# Reading the interface between a minibinder and its target

The surface this binder covers is built from several helices and the loops beside them. Acidic side chains lie toward one end, tyrosines and aliphatic residues run through the middle, and histidines and other polar groups sit along the edges. It belongs to a nucleoside 2-deoxyribosyltransferase domain-containing protein from Actinomycetes.

Target sequence: MRYVEAPEEHDGHGGLCVFLAGGISDCPDWQKIATAALDDLDITVFNPRRNNFPLHDPNAEAAQVGWEYRHLRRANLVMFWFPDSPTNHQPIALYELGTLVGQGSASFIVGTDPGYVRRTNAVTQLSLACPDLHVHTTLEDTIEACRTAVRASR

The binder has 66 residues and meets this surface mainly through two helices.

Starting design: SARRERLNRRMRLYARNLEEDLEQGKVPDFFYRAFIKALEDEDLDEETRELVERLKREYEELARRQ

Modelled complex:
Amino acid sequence: MRYVEAPEEHDGHGGLCVFLAGGISDCPDWQKIATAALDDLDITVFNPRRNNFPLHDPNAEAAQVGWEYRHLRRANLVMFWFPDSPTNHQPIALYELGTLVGQGSASFIVGTDPGYVRRTNAVTQLSLACPDLHVHTTLEDTIEACRTAVRASR
Amino acid sequence: SARRERLNRRMRLYARNLEEDLEQGKVPDFFYRAFIKALEDEDLDEETRELVERLKREYEELARRQ
């Protein structure tokens, strides 16, 4: 596995690219679990979650948003996980999911924690837009679906 | 809070991308409604709240044409 973490730019090398999309602020570090569980695959993982975001740099947020925009669109497969969070309703992750559904060009996997506050709305929206899509309910099943999709694309 | 400030800055940066997607008709209105509703539950500053209201109007207009 090749690992690309924001703000590092993908150099265009490596196999199939997987983007880890979902809640970061006030969320468990599910991206770390997913990265470890994909480590044996010949893929590139894009992780937008980074330690020590430079809050005092006025340009850092624009750079982060630009990085997310580019790598989301470079990805061949996007793994969405919506963790349970006491404070984060994850609106940016919902936006990203809606963008991919509307574009129809990228493959994606979706899982939601049963406790995610917007789960019912997200699942309902997906059942209307993507009736054949299965929404997973654990991170482990979501990762396994991602692994299956990677194996099927070879 | 730091999370609130970051969310408000991020939303304003995403506004251009969202408007482009709406102009191209690439996004199902149900997903934008879910996004707007989730965002309304956040503690928004005045500038970001005005942006959200503009996006809601754009969604409503798109939904009427379809």
């Amino acid at each position: 596995m090749r690992y690309v973490e924001a703000p590092e730019e993908h150099d265009g090398h490596g196999g199939l690219c997987v983007f880890l999309a979902g809640g970061i602020s006030d969320c468990p570090d599910w991206q770390k679990i997913a990265t470890a569980a994909l480590d044996d695959l010949d893929i590139t993982v894009f992780n937008p979650r980074r330690n020590n975001f430079p809050l005092h740099d006025p340009n850092a947020e624009a750079a982060q948003v630009g990085w997310e925009y580019r790598h989301l669109r470079r990805a061949n497969l996007v793994m969405f996980w919506f963790p349970d969070s006491p404070t984060n309703h994850q609106p940016i992750a919902l936006y990203e999911l809606g963008t991919l559904v509307g574009q129809g060009s990228a493959s994606f996997i979706v899982g939601t924690d049963p406790g995610y506050v917007r789960r019912t709305n997200a699942v309902t929206q997906l059942s209307l837009a993507c009736p054949d899509l299965h929404v997973h309910t654990t991170l482990e099943d979501t990762i396994e679906a991602c692994r299956t999709a990677v194996r099927a694309s070879r | 809070s730091a999370r609130r400030e970051r969310l408000n800055r991020r939303m304003r940066l995403y506004a251009r991308n969202l408007e482009e997607d709406l102009e191209q008709g690439k996004v199902p209105d149900f997903f934008y409604r879910a996004f707007i509703k989730a965002l309304e539950d956040e503690d928004l500053d005045e500038e970001t709240r005005e942006l959200v209201e503009r996006l809601k109007r754009e969604y409503e207009e798109l939904a009427r044409r379809q």

None of these binders has been made or tested, so every structure and binding effect is a prediction. Each step mutates the reference, meaning the best design so far, and is judged against it.

## 1. R6F

As a variant of the starting design, R6F is predicted to be a weaker binder of the target. Arg6, in the binder's first helix, lies against target Phe53 and Glu61 and forms a salt bridge with the glutamate. Phenylalanine cannot supply that charge, which may matter in this design, but the variant has no reliable bound model in which to check. The mutation is set aside.

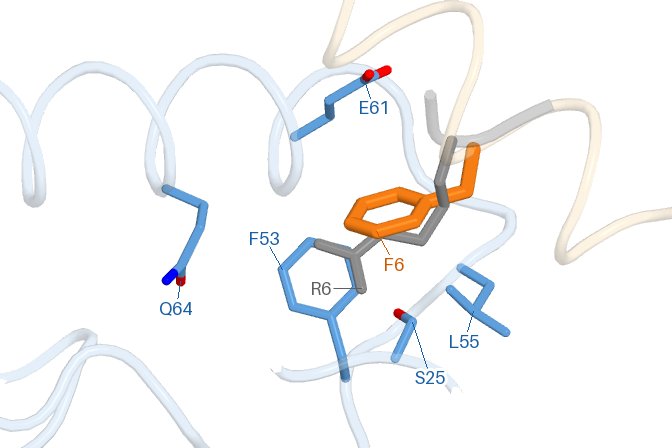
R6F beside target Phe53, Leu55 and Glu61, with the old side chain in gray, the new one in orange and target residues in blue. The close-ups each come from a single predicted structure, whose polar contacts are dashed; the text goes by what most predictions agree on, which may be fewer bonds.

## 2. R10I

When R10I is introduced into the reference, predicted binding is weakened. Binder Arg10, one turn further along the helix, forms salt bridges with target Glu61 and Glu68. The variant cannot be placed on the target with confidence, but a short, uncharged isoleucine is plausibly a poor partner for this acidic patch. Arg10 stays.

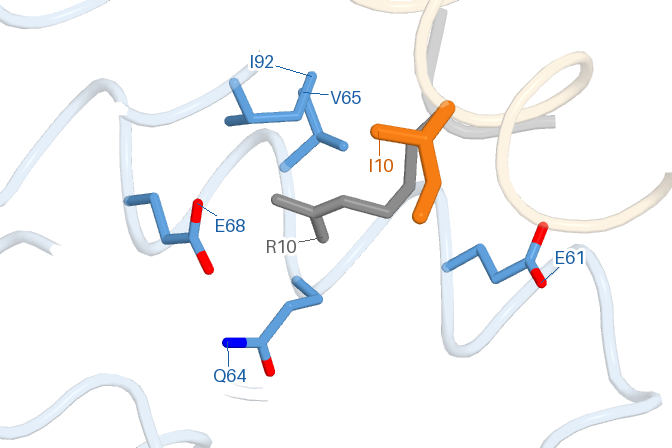
R10I near target Glu61, Val65, Glu68 and Ile92.

## 3. Y32F

The Y32F variant, set against the reference, is modelled as a roughly equivalent binder. Position 32, in the binder's second helix, makes no consistent target contact with either side chain, which probably explains why the hydroxyl is dispensable. The reference is unchanged.

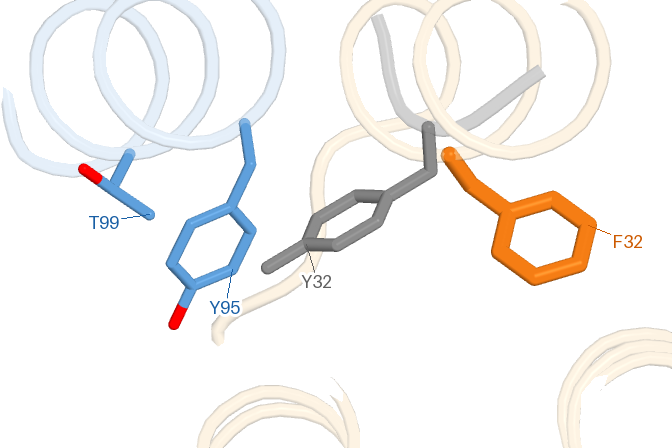
Y32F with target Tyr95 and Thr99.

## 4. R6F, A34F and K37D

As a variant of the reference, the combination of R6F, A34F and K37D is predicted to bind about equally well. Binder Phe6 rests against target Phe53, Leu55 and Glu61. Binder positions 6 and 10 lose their salt bridges to that glutamate, while binder Arg9 gains one and also hydrogen-bonds to the backbone of target Leu55.

In the second helix, binder Phe34 reaches target Asn121 and Gln125, which alanine only grazes. Binder residue 37 stays at the fringe of target Arg118. Gains and losses may cancel, and the starting design remains the reference.

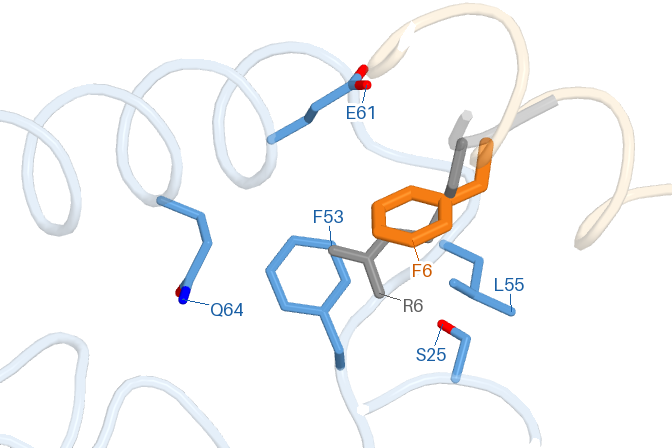
R6F among target Phe53, Leu55, Glu61 and Gln64.

## 5. P28T, A34F and K37D

When P28T, A34F and K37D are introduced into the reference, computed binding is improved. Binder Phe34 lies across target Leu94, Asn121, Ala122 and Gln125, covering surface that alanine is too small to use. In the binder's loop, Thr28 keeps proline's contact with target Gly102 but gives up Val101. Binder Asp37, despite its reversed charge, still hardly meets target Arg118.

The added aromatic packing is an attractive explanation, although no variant isolates it. All three mutations enter the reference.

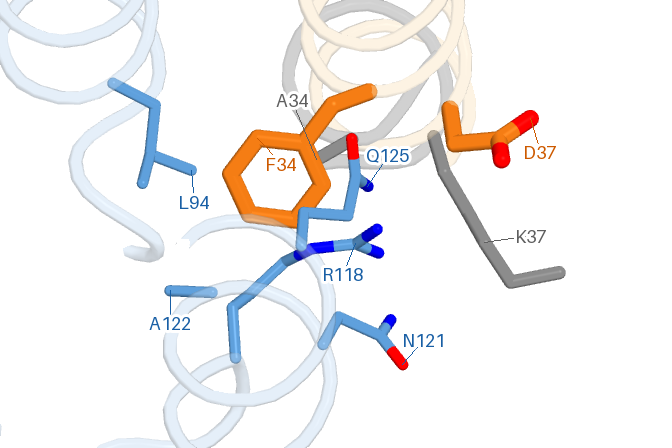
A34F and K37D with target Leu94, Arg118, Asn121, Ala122 and Gln125.

## 6. R10Y, D21F and F30N

The variant carrying R10Y, D21F and F30N, set against the reference, is predicted to be a far weaker binder. In the reference, binder Arg10 pairs with target Glu61 and Glu68, binder Asp21 hydrogen-bonds to target Tyr95, and binder Phe30 leans on target Gln125 and Ala129. Each replacement removes the chemistry behind those contacts. With simultaneous changes and no dependable bound model, the loss cannot be apportioned. None is kept.

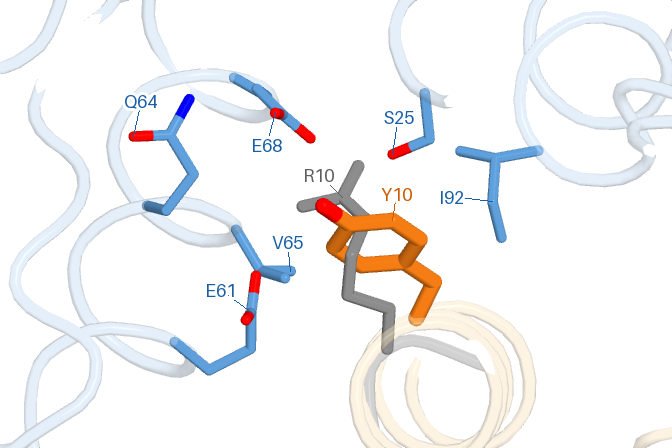
R10Y, laid onto the earlier design's pose, near target Glu61, Val65, Glu68 and Ile92.

## 7. F34L and A38I

As a variant of the reference, F34L with A38I is expected to be about as effective a binder. Binder Leu34 retains target Leu94 but loses the ring's wider reach, and binder Ile38 sits on target Pro91 just as alanine does. Other contacts shift, including a new hydrogen bond from binder Asp37 to target Asn121, and these may offset the lost packing. The reference keeps Phe34 and Ala38.

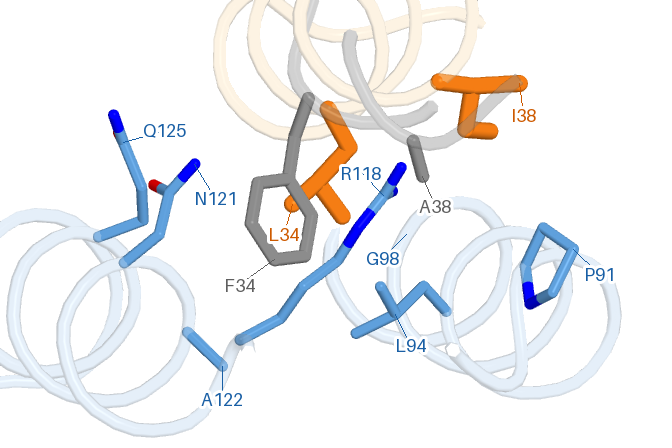
F34L and A38I with target Pro91, Leu94, Asn121, Ala122 and Gln125.

## 8. L18F and D41E

When L18F and D41E are introduced into the reference, modelled binding is improved. The local contacts do not explain why. Binder Phe18 only brushes target Tyr95, where leucine packs against it. Binder Glu41 touches target Arg118 but lacks aspartate's salt bridge to it and contact with target His89.

Elsewhere, binder Arg6 gains contact with target Leu55, and binder Asp21 forms a salt bridge with target Arg73, so the benefit may be indirect. Both mutations are carried forward.

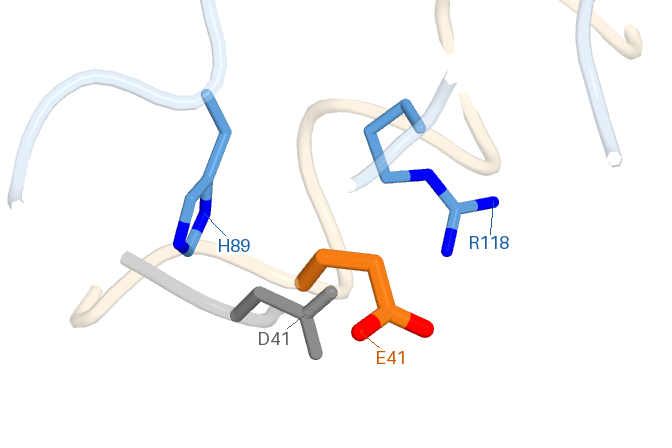
D41E beside target His89 and Arg118.

## 9. L13F

The L13F variant, set against the reference, is a weaker binder in the prediction. Either side chain at this first-helix position meets target Glu61, Ala62 and Val65, so the ring finds no new partner. Meanwhile, the salt bridge from binder Asp21 to target Arg73 disappears, perhaps because the extra bulk shifts the helix. Leu13 is retained.

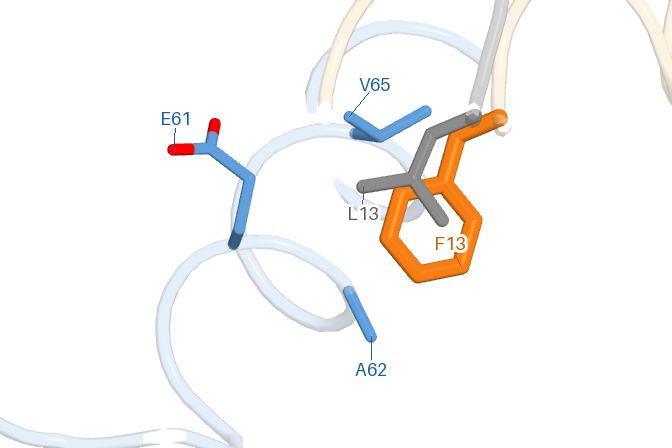
L13F against target Glu61, Ala62 and Val65.

## 10. F30Y

As a variant of the reference, F30Y is computed to bind more weakly. Binder Phe30, early in the second helix, now contacts target Gly98, Val101, Gln125 and Ala129. Tyrosine keeps only Val101 and Ala129 of these. Its hydroxyl may be hard to accommodate on a largely nonpolar patch, since burying a polar group without a partner is costly. Phe30 stays.

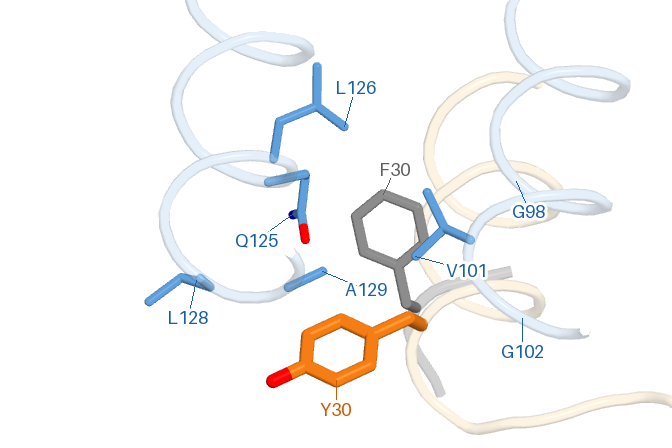
F30Y with target Gly98, Val101, Gln125 and Ala129.

## 11. E42D

When E42D is introduced into the reference, predicted binding is weakened. Glu42, in the loop after the binder's second helix, hydrogen-bonds to target His89 and lies against both it and Pro91. Aspartate has the same charge but is one methylene shorter, and it scarcely reaches the histidine. Length therefore seems important, and new contacts elsewhere do not make up the difference. Glu42 is kept.

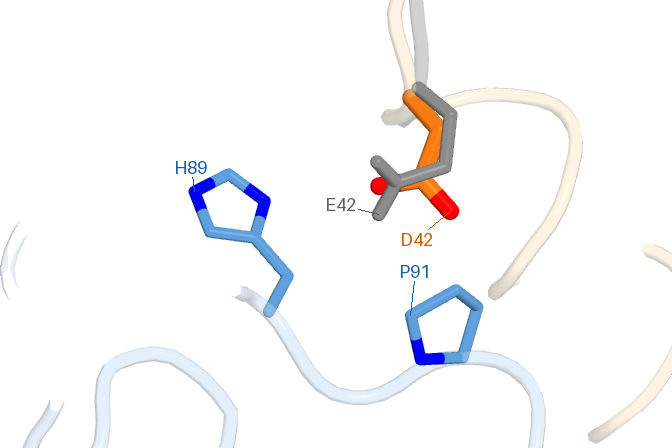
E42D beside target His89 and Pro91.

## 12. R6A and T28E

The variant with R6A and T28E, set against the reference, is modelled as a much weaker binder. Binder Ala6 still touches target Leu55 but loses Phe53 and Glu61, salt bridge included. Binder Glu28 makes only marginal contact with target Gly102, on which threonine rests. Both sites lose packing, so either could be responsible. The pair is discarded.

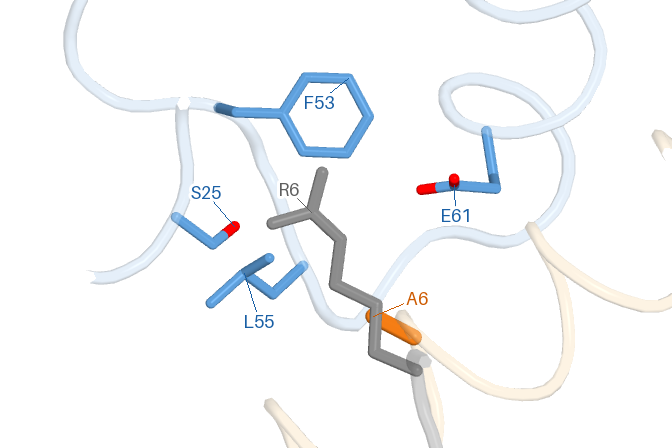
R6A near target Phe53, Leu55 and Glu61.

## 13. F31Y

As a variant of the reference, F31Y is predicted to be a weaker binder. Binder Phe31, in the second helix, sits on target Tyr95, Gly98 and Thr99. Tyrosine keeps these, reaches target Gln103 and hydrogen-bonds to Tyr95. However, binder Asp21 loses its own bond to that tyrosine, and binder Phe34 loses target Ala122. A new hydrogen bond may simply displace an existing one, so it pays to inspect the neighbours. Phe31 remains.

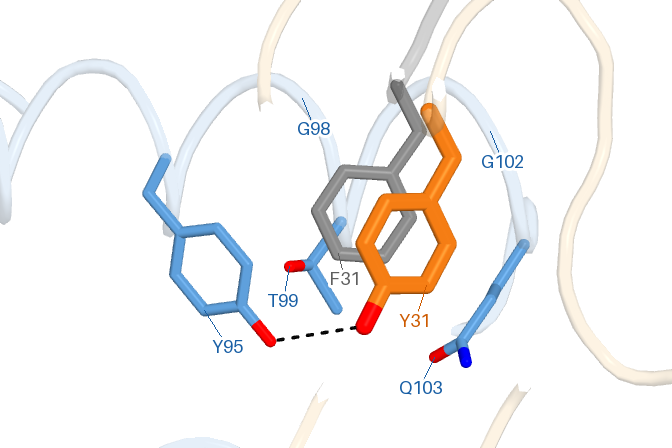
F31Y with target Tyr95, Gly98, Thr99 and Gln103.

## 14. Y14D

When Y14D is introduced into the reference, computed binding is greatly weakened. Binder Tyr14, in the first helix, nestles among target Val65, Ile92 and Tyr95 and hydrogen-bonds to Glu68. No trustworthy bound arrangement emerges for the variant. Aspartate would presumably leave that hydrophobic space unfilled and bring a negative charge close to the glutamate. Tyr14 stays.

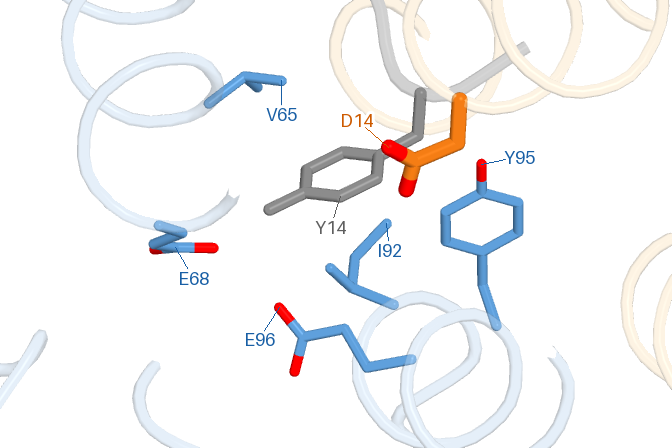
Y14D among target Val65, Glu68, Ile92, Tyr95 and Glu96.

## 15. R6F

The R6F variant, set against the current reference, is predicted to be a stronger binder. Binder Phe6 covers target Phe53, Leu55 and Glu61 as arginine does, without the salt bridge. Farther away, binder Phe34 gains target Leu126 and binder Ala38 gains target Arg118, while binder Leu13 and Asp21 lose target Ala62 and Arg73, respectively.

This same mutation is unfavorable in step 1 and part of a neutral combination in step 4. The intervening mutations may seat the binder so that nonpolar packing here outweighs the lost charge. Phe6 joins the reference.

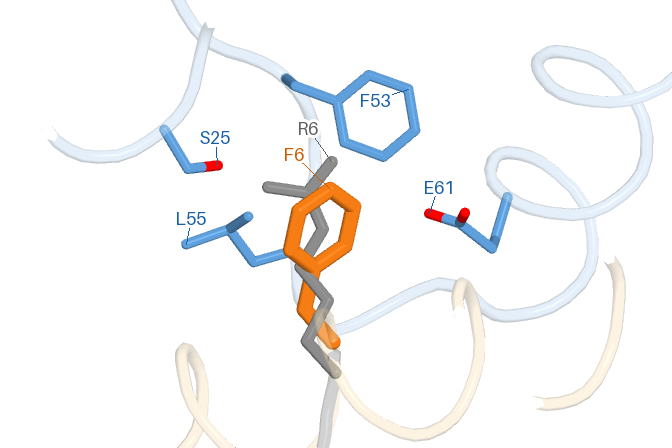
R6F with target Ser25, Phe53, Leu55 and Glu61.

## 16. R33H

As a variant of the reference, R33H is expected to bind more strongly. Both arginine and histidine at this second-helix position only skim target Arg118 and Gln125, so the contacts offer no explanation. His33 is carried forward.

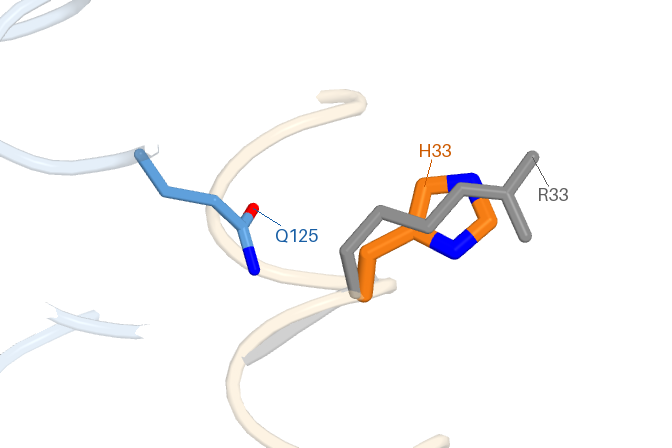
R33H near target Gln125.

## 17. F18L

When F18L is introduced into the reference, predicted binding is sharply weakened. Binder Phe18 by now rests on target Tyr95, which the restored leucine hardly reaches. Although some contacts appear elsewhere, binder Leu13 loses target Glu61, and binder Tyr14 loses both target Val65 and its hydrogen bond to Glu68.

The ring may help position the first helix. This reversal isolates one mutation from step 8 and supports its value, at least in the present design. Phe18 is retained.

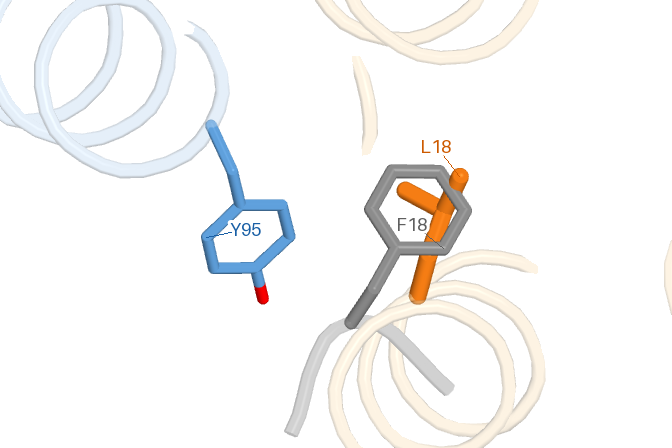
F18L beside target Tyr95.

## 18. F35M

The F35M variant, set against the reference, is computed to be a far weaker binder. Binder Phe35, in the second helix, spans target Pro91 and Tyr95, whereas methionine reaches only the tyrosine. Binder Asn17 and Asp21 also lose target Tyr95, and binder Phe34 loses target Leu126. New hydrogen bonds from binder Tyr14 and Phe18 do not compensate. A rigid ring probably supports this region better than a flexible chain, and Phe35 stays.

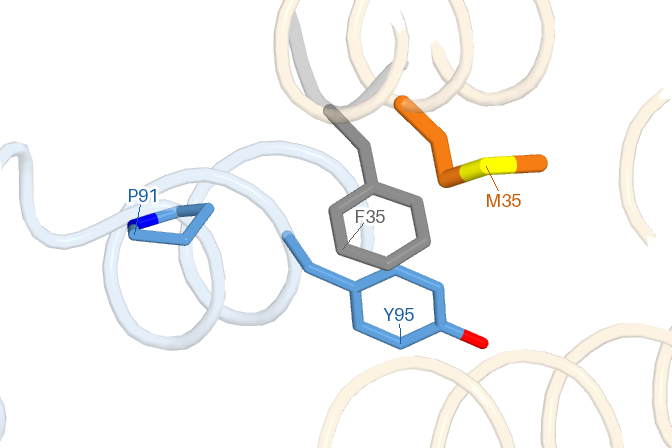
F35M with target Pro91 and Tyr95.

## The resulting design

The best design is the reference established in step 16, carrying R6F, L18F, P28T, R33H, A34F, K37D and D41E. It is predicted to bind far better than the start, and its interface is modelled with confidence.

Final sequence: SARREFLNRRMRLYARNFEEDLEQGKVTDFFYHFFIDALEEEDLDEETRELVERLKREYEELARRQ

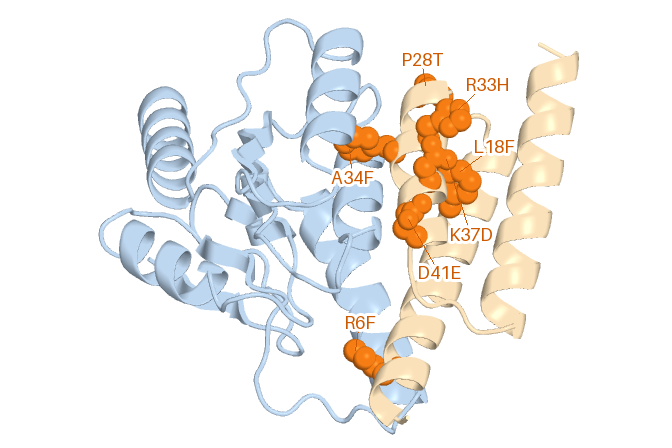
The whole final complex, with the target in pale blue, the binder in pale orange and side chains that differ from the start as orange spheres.

## What this target wants from a binder

Along the binder's first helix, the predictions favor Arg10 facing target Glu68, leucine at 13, and Tyr14 combining hydrophobic packing with a hydrogen bond. Binder position 6 suits phenylalanine against target Phe53 and Leu55, though the benefit depends on the surrounding design.

Around target Tyr95, they favor binder phenylalanines at 18, 31 and 35, with Asp21 as a hydrogen-bond partner. Binder Phe30 and a large nonpolar residue at 34 extend the packing, while Glu42 has the length to reach target His89. Histidine is preferred to arginine at binder position 33 for reasons that remain unclear.

The predictions argue against giving the binder isoleucine at 10, a ring at 13, aspartate at 14 or 42, leucine at 18, tyrosine at 30 or 31, or methionine at 35.